Side-chain swaps in a nanobody against a Roadblock/LC7 protein

The target is a Roadblock/LC7 domain-containing protein from Hymenobacter.

Target sequence: MSAATSQPEKVIQLIKAELPGLRVVAAIDVASGKCLASYCRPRAPAAEWVAEHHATTVRQQQLALQAWPGRPEQLTDMLIPMRRHLHLLRVARKGEWFVYLAVKADELSLALAREVLRMAMKRAGC

Starting nanobody, numbered sequentially along the chain: DVQLVESGGGLVQPGGSLRLSCAASESLSRLGNMAWYRQGPGEQRELVAVIRSDGTPIYADSVKGRFTISRDNAKNMVYLLMSNLRPEDTAVYYCNRFLYGPWGQGTQVTVSS

Backbone model:
Amino acid sequence: MSAATSQPEKVIQLIKAELPGLRVVAAIDVASGKCLASYCRPRAPAAEWVAEHHATTVRQQQLALQAWPGRPEQLTDMLIPMRRHLHLLRVARKGEWFVYLAVKADELSLALAREVLRMAMKRAGC
Amino acid sequence: DVQLVESGGGLVQPGGSLRLSCAASESLSRLGNMAWYRQGPGEQRELVAVIRSDGTPIYADSVKGRFTISRDNAKNMVYLLMSNLRPEDTAVYYCNRFLYGPWGQGTQVTVSS
């Protein structure tokens, strides 16, 4: 019998249900770059294929924040709007994994995409 | 169980206006963020607008500047004021708690010349 749905799986399910036109969503371990859970539409790049590259980006930003003086800061979001696509990611509260999301720029506004990601992670407890 | 009942749809000419209403069976303060969605003929359901519990609205690009989402916590009502309607706004419109399913029956909006 399957146990409770993991936090990564729950986030993927919430976002997929909310955004049926979603191209790619993946939960990725920051340290290893392993894909913990994902969903891809047919003909979209597999989340595993790009997971290591996204994890490298997150690790570099976290390192950059360690060099910043003052109170500790945590990376929360990276928002990467492009000509035809919108990529964004949000780091879980403990900083150990993140959720990456890709949609077409003409199908979802940045503001709505960010809110979907934020609230899905909040509801999953991360 | 929360019941959400949409109303106010209808047939309207391009450039016209409609106000959709969503009546909630319990306190909007407890329900939190509310949203309007729509599904056009042969299309997937899309998120149209979110109204946060603090009243902050967030819109899809296709409706920004034409639609206004609002909430009246005293009356347990969520509204979608649609202005300058276009044929591509033709859809069944659904009200729900943001990030909750399943969906109700919705209210039909038809914009035809």

All structures and binding effects described here are computed estimates, and none has been tested by experiment.

1. The starting nanobody is the first reference, and R52K/Y59N changes its CDR2 loop. R52 forms a salt bridge with target E115 while lying near target R118, and the backbone of Y59 hydrogen-bonds to target S109. The mutant is predicted to bind much worse and has no reliable placement on the target. Lysine keeps the charge and asparagine keeps the backbone, so the original contacts do not explain the loss.

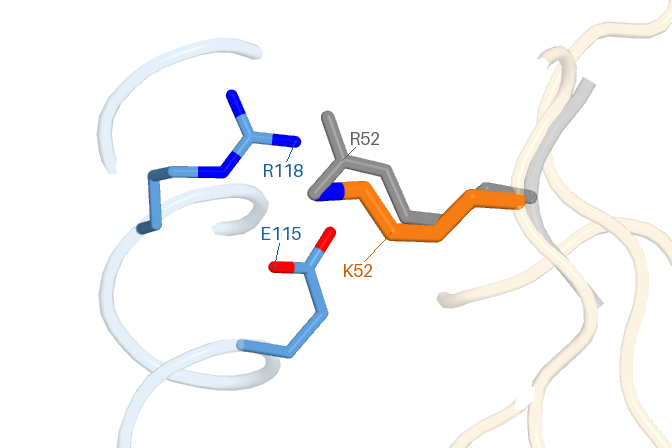
R52K beside target E115 and R118, with the old side chain gray, the new one orange and target residues blue. The close-ups each come from a single predicted structure, whose polar contacts are dashed; the discussion ignores those that don't recur across predictions.

2. R52N/Y100F replaces the same salt-bridging arginine along with CDR3 residue Y100, which rests against target R123. Predicted binding is far worse, and the geometry of the complex is uncertain. Neutral asparagine cannot form a salt bridge with target E115, a plausible cost, though removing the tyrosine hydroxyl may also matter.

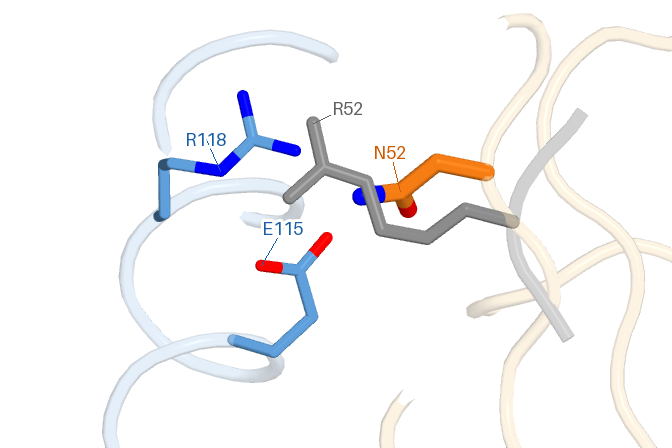
R52N with target E115 and R118.

3. In CDR3, L99R/Y100I changes a leucine that touches target E18, M119 and A120, with a backbone hydrogen bond to R123, and the tyrosine lying against that arginine. This mutant is predicted to bind much worse. No dependable arrangement emerges, but the new arginine would bring a charge onto a largely nonpolar patch near positive target R123, which is probably unfavorable.

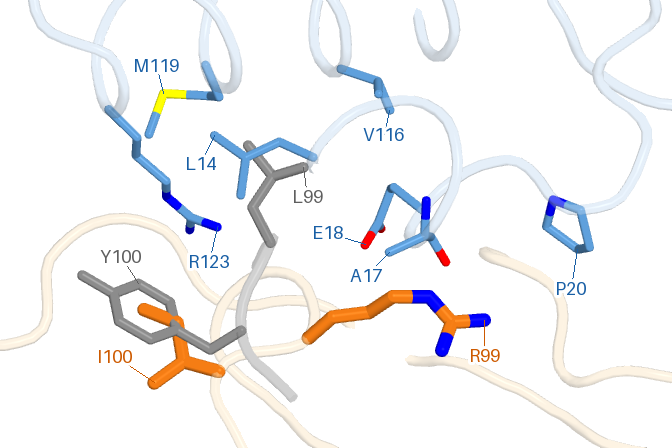
L99R/Y100I with target L14, A17, E18, P20, V116, M119 and R123.

4. F98L/L99I alters that leucine and its CDR3 neighbor F98, whose ring lies against target E18, E115, V116 and M119. The pair is predicted to bind better and becomes the reference. L98 touches target E115 and M119, while I99 reaches L14, E18, V116, M119, A120 and R123. Both backbones hydrogen-bond to target R123, and that of I99 also to E18. Elsewhere, binder R52 adds packing against target E115, while binder Y100 leaves target R123 and binder R97 comes near it. A smaller side chain at 98 may let the loop settle against the helices, although neither swap is tested alone.

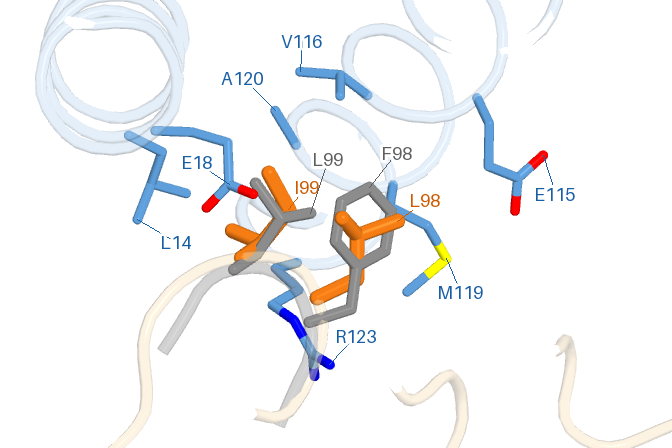
F98L/L99I with target L14, E18, E115, V116, M119, A120 and R123.

5. L98F/I99T restores the ring where L98 meets target E115 and M119, and puts threonine where I99 covers the patch around target L14, V116 and A120. Binding is predicted to be far worse, with no trustworthy pose. Threonine is branched like isoleucine but smaller and polar, so it may suit this greasy surface poorly. The returning ring could share the blame.

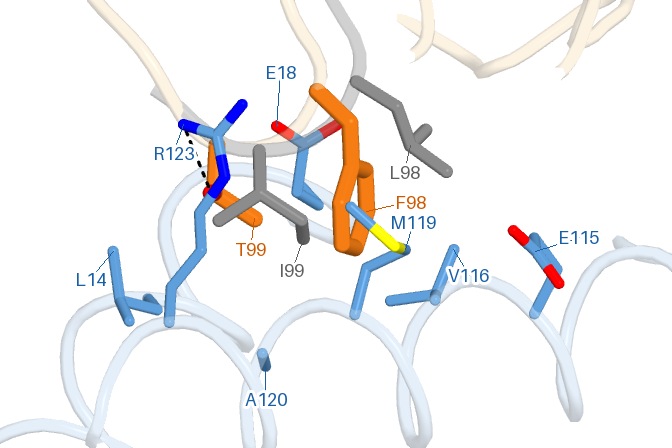
L98F/I99T with target L14, E18, E115, V116, M119, A120 and R123.

6. L98E/Y100D introduces two acids into CDR3, where L98 contacts target E115 and M119 and Y100 only grazes target L14 and E18. The mutant is predicted to bind much worse. Its position is unresolved, but repulsion is a reasonable guess, since each new carboxylate would sit near a target glutamate.

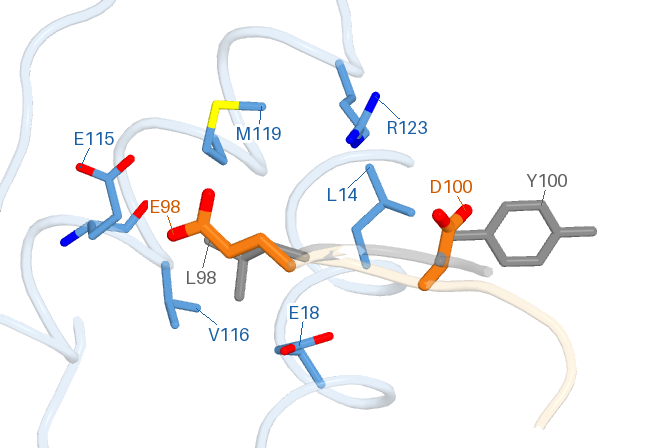
L98E/Y100D laid onto the reference pose, with target L14, E18, E115, V116, M119 and R123.

7. Back in CDR2, R52E/Y59M replaces the arginine paired with target E115 and the tyrosine whose backbone bonds to target S109. The prediction is for far worse binding, without a well-defined complex. Reversing the charge at 52 probably turns attraction to E115 into repulsion, and the methionine's share cannot be separated out.

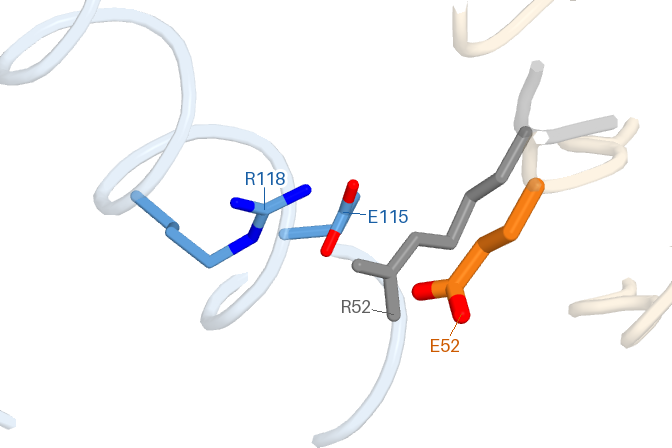
R52E with target E115 and R118.

8. I99N/Y100L changes the isoleucine lying across target L14, V116, M119 and A120, together with the lightly engaged tyrosine next to it. This pair is predicted to bind much worse, and its contacts cannot be assigned. As with threonine, a polar side chain at 99 probably gives up hydrophobic packing and sheds water without gaining good hydrogen bonds in return.

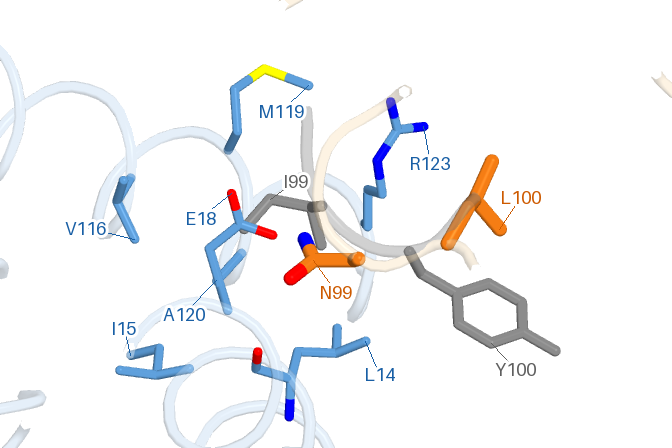
I99N/Y100L laid onto the reference pose, with target L14, I15, E18, V116, M119, A120 and R123.

9. Y59F/L98F removes the hydroxyl from the tyrosine beside target S109 and enlarges the leucine touching target E115 and M119. Predicted binding is far worse. Yet F59 keeps the backbone bond to S109, and F98 touches target E18, E115, V116 and M119 while retaining the backbone bond to R123. Binder Q44 gains a hydrogen bond to the backbone of target G21, though binder R52 loses its packing against E115. These contacts do not account for so large a drop, a reminder that touching more residues need not mean a better fit.

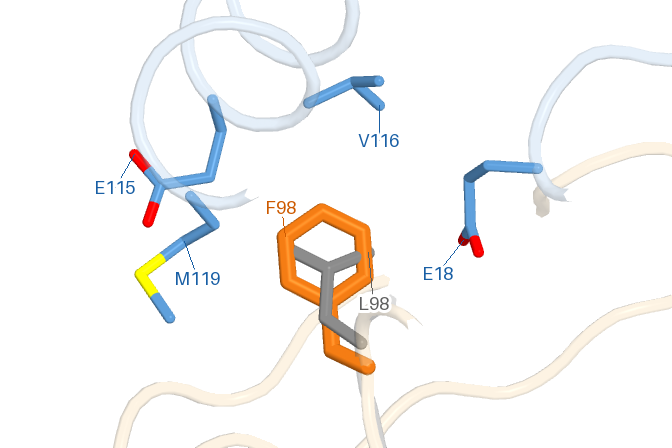
L98F with target E18, E115, V116 and M119.

10. I58N/R97Q replaces a CDR2 isoleucine resting on target A111, L112 and E115, and a CDR3 arginine close to the like-charged target R123. The mutant is predicted to bind much worse and cannot be placed with confidence. Any relief from charge repulsion may be outweighed by making position 58 polar, or R97 may have a structural role of its own.

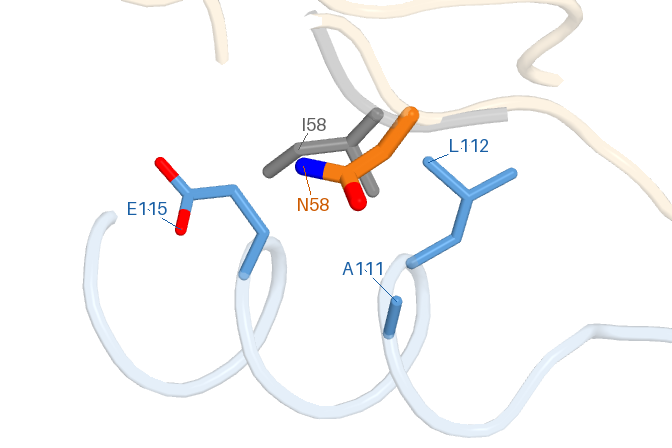
I58N with target A111, L112 and E115.

11. N33Q/I99V lengthens a CDR1 residue that hydrogen-bonds to target E115 and touches M119, and shortens the isoleucine on the nonpolar patch around target A120. The result is predicted to bind worse. Q33 keeps the old contacts and adds packing against E115, which binder R52 loses. V99 reaches the same residues as isoleucine but lacks the backbone bond to target E18. Valine may fill the site less snugly, or glutamine may crowd R52.

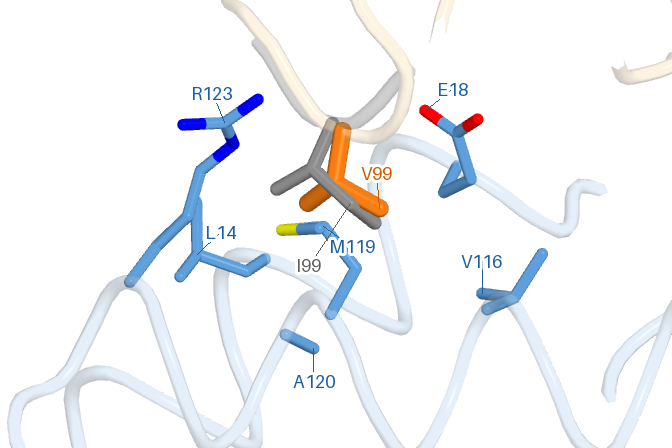
I99V with target L14, E18, V116, M119, A120 and R123.

12. I58V/R97S/L98V shortens three binder side chains: I58 on target A111, L112 and E115, R97 near target R123, and L98 on target E115 and M119. Much worse binding is predicted, with no settled pose. Both valines remain hydrophobic, so reach and shape may matter as well, although the serine could also be responsible.

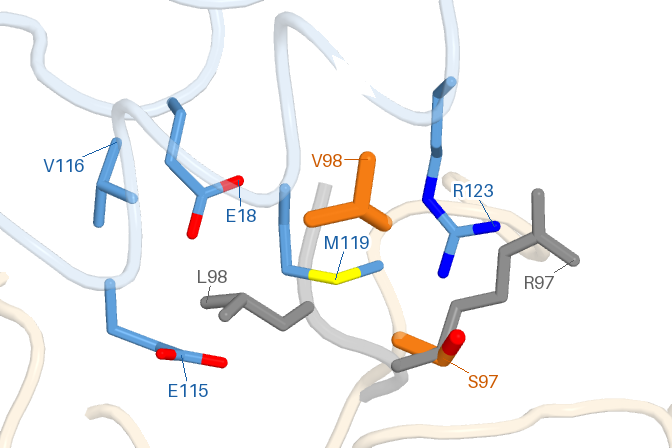
R97S/L98V laid onto the reference pose, with target E18, E115, V116, M119 and R123.

13. I58L/Y59I/R97Y changes the CDR2 pair that meets target S109, A111, L112 and E115, plus the arginine near target R123. This mutant is predicted to bind far worse, and its docking is uncertain. Altered branching might disturb the fit of CDR2. Once again, removing the charge at 97 is not enough to produce a gain.

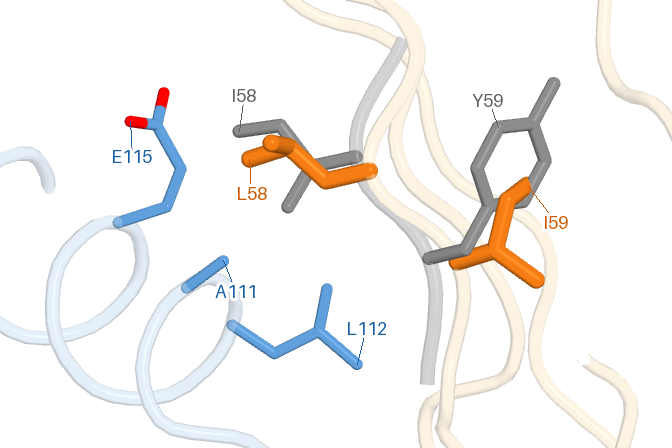
I58L/Y59I with target A111, L112 and E115.

14. R52K/I99L swaps the arginine salt-bridged to target E115 and the isoleucine spanning the patch from target L14 to R123. The mutant is predicted to bind better, so the reference now carries K52, L98 and L99. K52 preserves the salt bridge. L99 touches target L14, E18, M119 and A120 and keeps the backbone bonds to E18 and R123. Binder Y100 returns to target R123 as binder R97 moves away, and L98 loses contact with target E115. Easing that charge repulsion may help, but neither swap can be credited alone. Since lysine is tolerated here, Y59N becomes the likelier culprit in the first mutant.

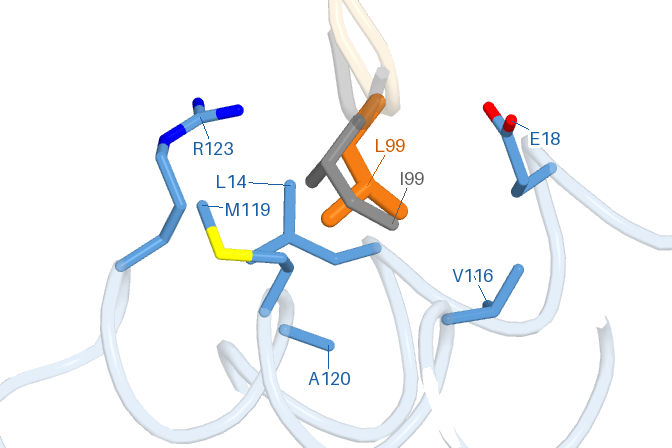
I99L with target L14, E18, V116, M119, A120 and R123.

15. Y59I/L99Y/Y100W replaces the tyrosine beside target S109, the leucine on target L14, E18, M119 and A120, and the tyrosine that now touches and hydrogen-bonds to target R123. Binding is predicted to be much worse, and no convincing complex results. Larger rings may overcrowd the CDR3 site, while losing Y59 could add to the cost.

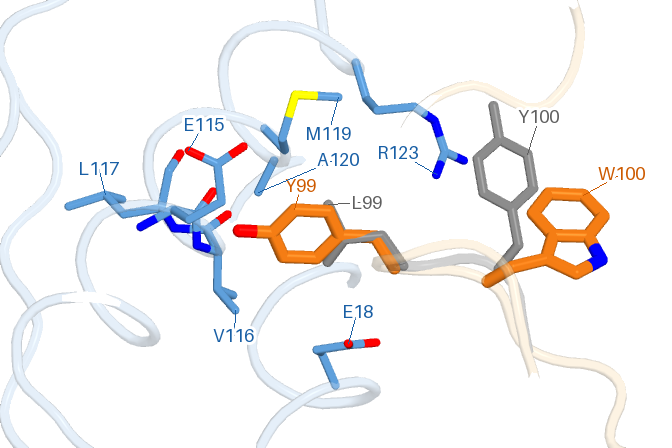
L99Y/Y100W laid onto the reference pose, with target E18, E115, V116, L117, M119, A120 and R123.

16. K52R/L99N returns arginine to the position paired with target E115 and puts an amide where leucine covers target L14, M119 and A120. The pair is predicted to bind far worse, leaving its contacts undetermined. Arginine serves at 52 in earlier references, so the polar residue at 99 is the more probable cause.

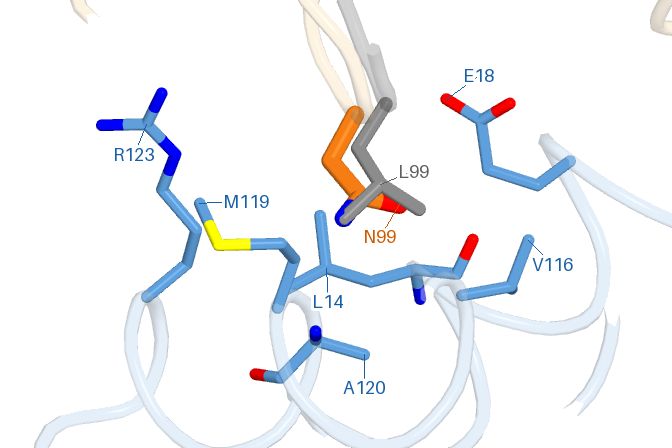
L99N with target L14, E18, V116, M119, A120 and R123.

17. K52A/Y100R exchanges the lysine bridging to target E115 and the tyrosine lying against target R123. Predicted binding is much worse, with no reliable orientation. Alanine cannot supply the salt bridge, and the new arginine would face another positive charge, so either swap could explain the result.

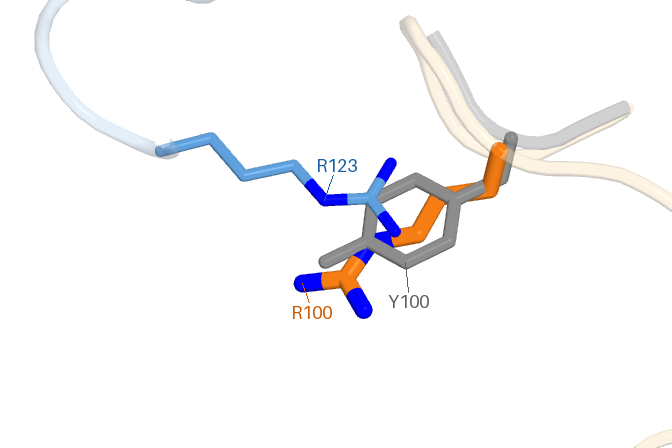
Y100R with target R123.

18. S29F/N33D/Y100H spans CDR1 and CDR3. S29 has no lasting contact with the target, N33 hydrogen-bonds to target E115, and Y100 touches and hydrogen-bonds to target R123. The mutant is predicted to bind better and becomes the reference. F29 stays out of the interface, D33 touches target M119 but sits near the like-charged E115, and H100 only brushes R123. Binder L98 gains contact with target V116 and takes over the backbone bond to R123 from L99, while binder R97 again approaches that arginine. The contacts offer no clear explanation for the gain, though a subtle reseating of CDR3 is possible.

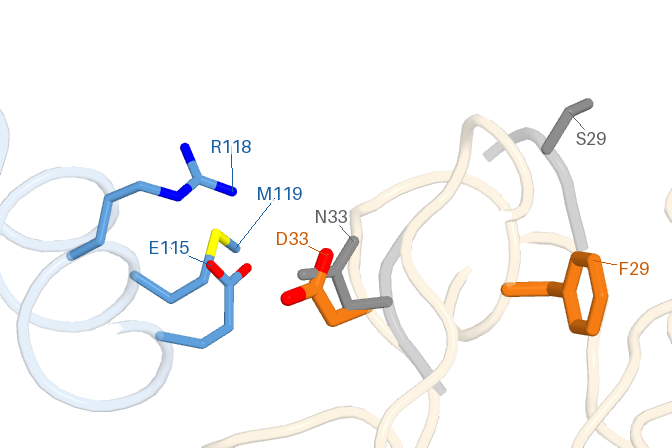
S29F/N33D with target E115, R118 and M119.

19. Y59Q/R97P/H100W changes the tyrosine whose backbone bonds to target S109, along with the arginine and histidine near target R123. This mutant is predicted to bind worse. Q59 loses that bond and only skims target S109 and L112, P97 makes no persistent contact, and W100 hardly reaches R123. Binder D33 gains a salt bridge with target R118, but L99 loses its packing against target R123. Looser contact at 59, or a proline-induced change in CDR3, may outweigh the new bridge.

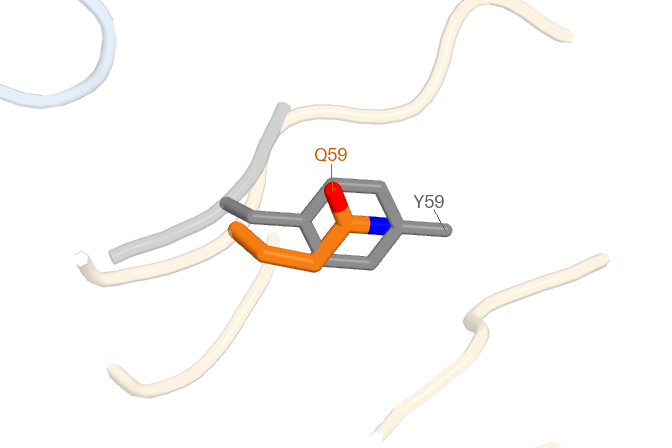
Y59Q, with no target residue close enough to be drawn.

The best design overall is mutant 18, which differs from the start by S29F/N33D/R52K/F98L/Y100H. It is predicted to bind far better than the starting nanobody, and its interface is modeled with confidence.

Final sequence: DVQLVESGGGLVQPGGSLRLSCAASESLFRLGDMAWYRQGPGEQRELVAVIKSDGTPIYADSVKGRFTISRDNAKNMVYLLMSNLRPEDTAVYYCNRLLHGPWGQGTQVTVSS

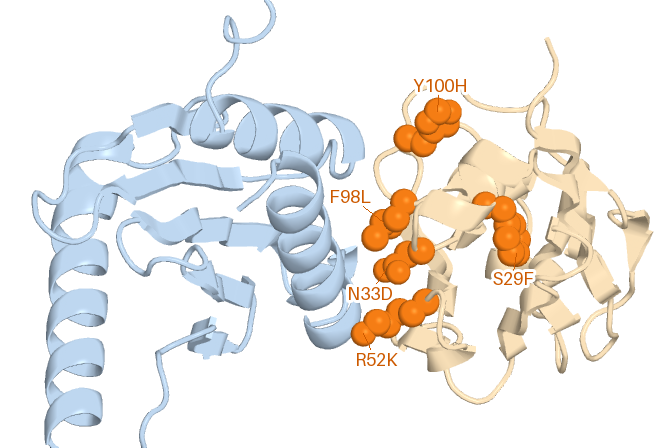
The whole final complex, with the target pale blue, the binder pale orange and the side chains that differ from the start as orange spheres.

Against this target, the predictions favor medium-sized aliphatic side chains in CDR3: leucine at 98, against target E115, V116 and M119, and leucine or isoleucine at 99, against target L14, E18, M119 and A120. The backbone of this pair hydrogen-bonds to target E18 and R123. In CDR2 they favor lysine or arginine at 52 to pair with target E115, isoleucine at 58 over target A111 and L112, and tyrosine at 59. Although Y59 bonds to target S109 through its backbone, every mutant replacing it is predicted to bind worse.

The nanobody framework also contributes through residues that are never varied: Y37 meets target E18, Q44 meets P20, R45 bonds to the backbone of A17, L47 and V50 cover L112, and D61 touches S109. Binder positions 33 and 100 look more flexible, with asparagine or aspartate at 33 and tyrosine or histidine at 100 appearing in favored designs.

The predictions argue against polar, charged or aromatic residues at 99, phenylalanine or an acid at 98, and loss of the positive charge at 52. They give no support to removing a residue merely because a like charge is nearby, since binder D33, K52 and R97 all have such neighbors in the best design. Because every mutant combines swaps, these preferences are inferences from recurring patterns.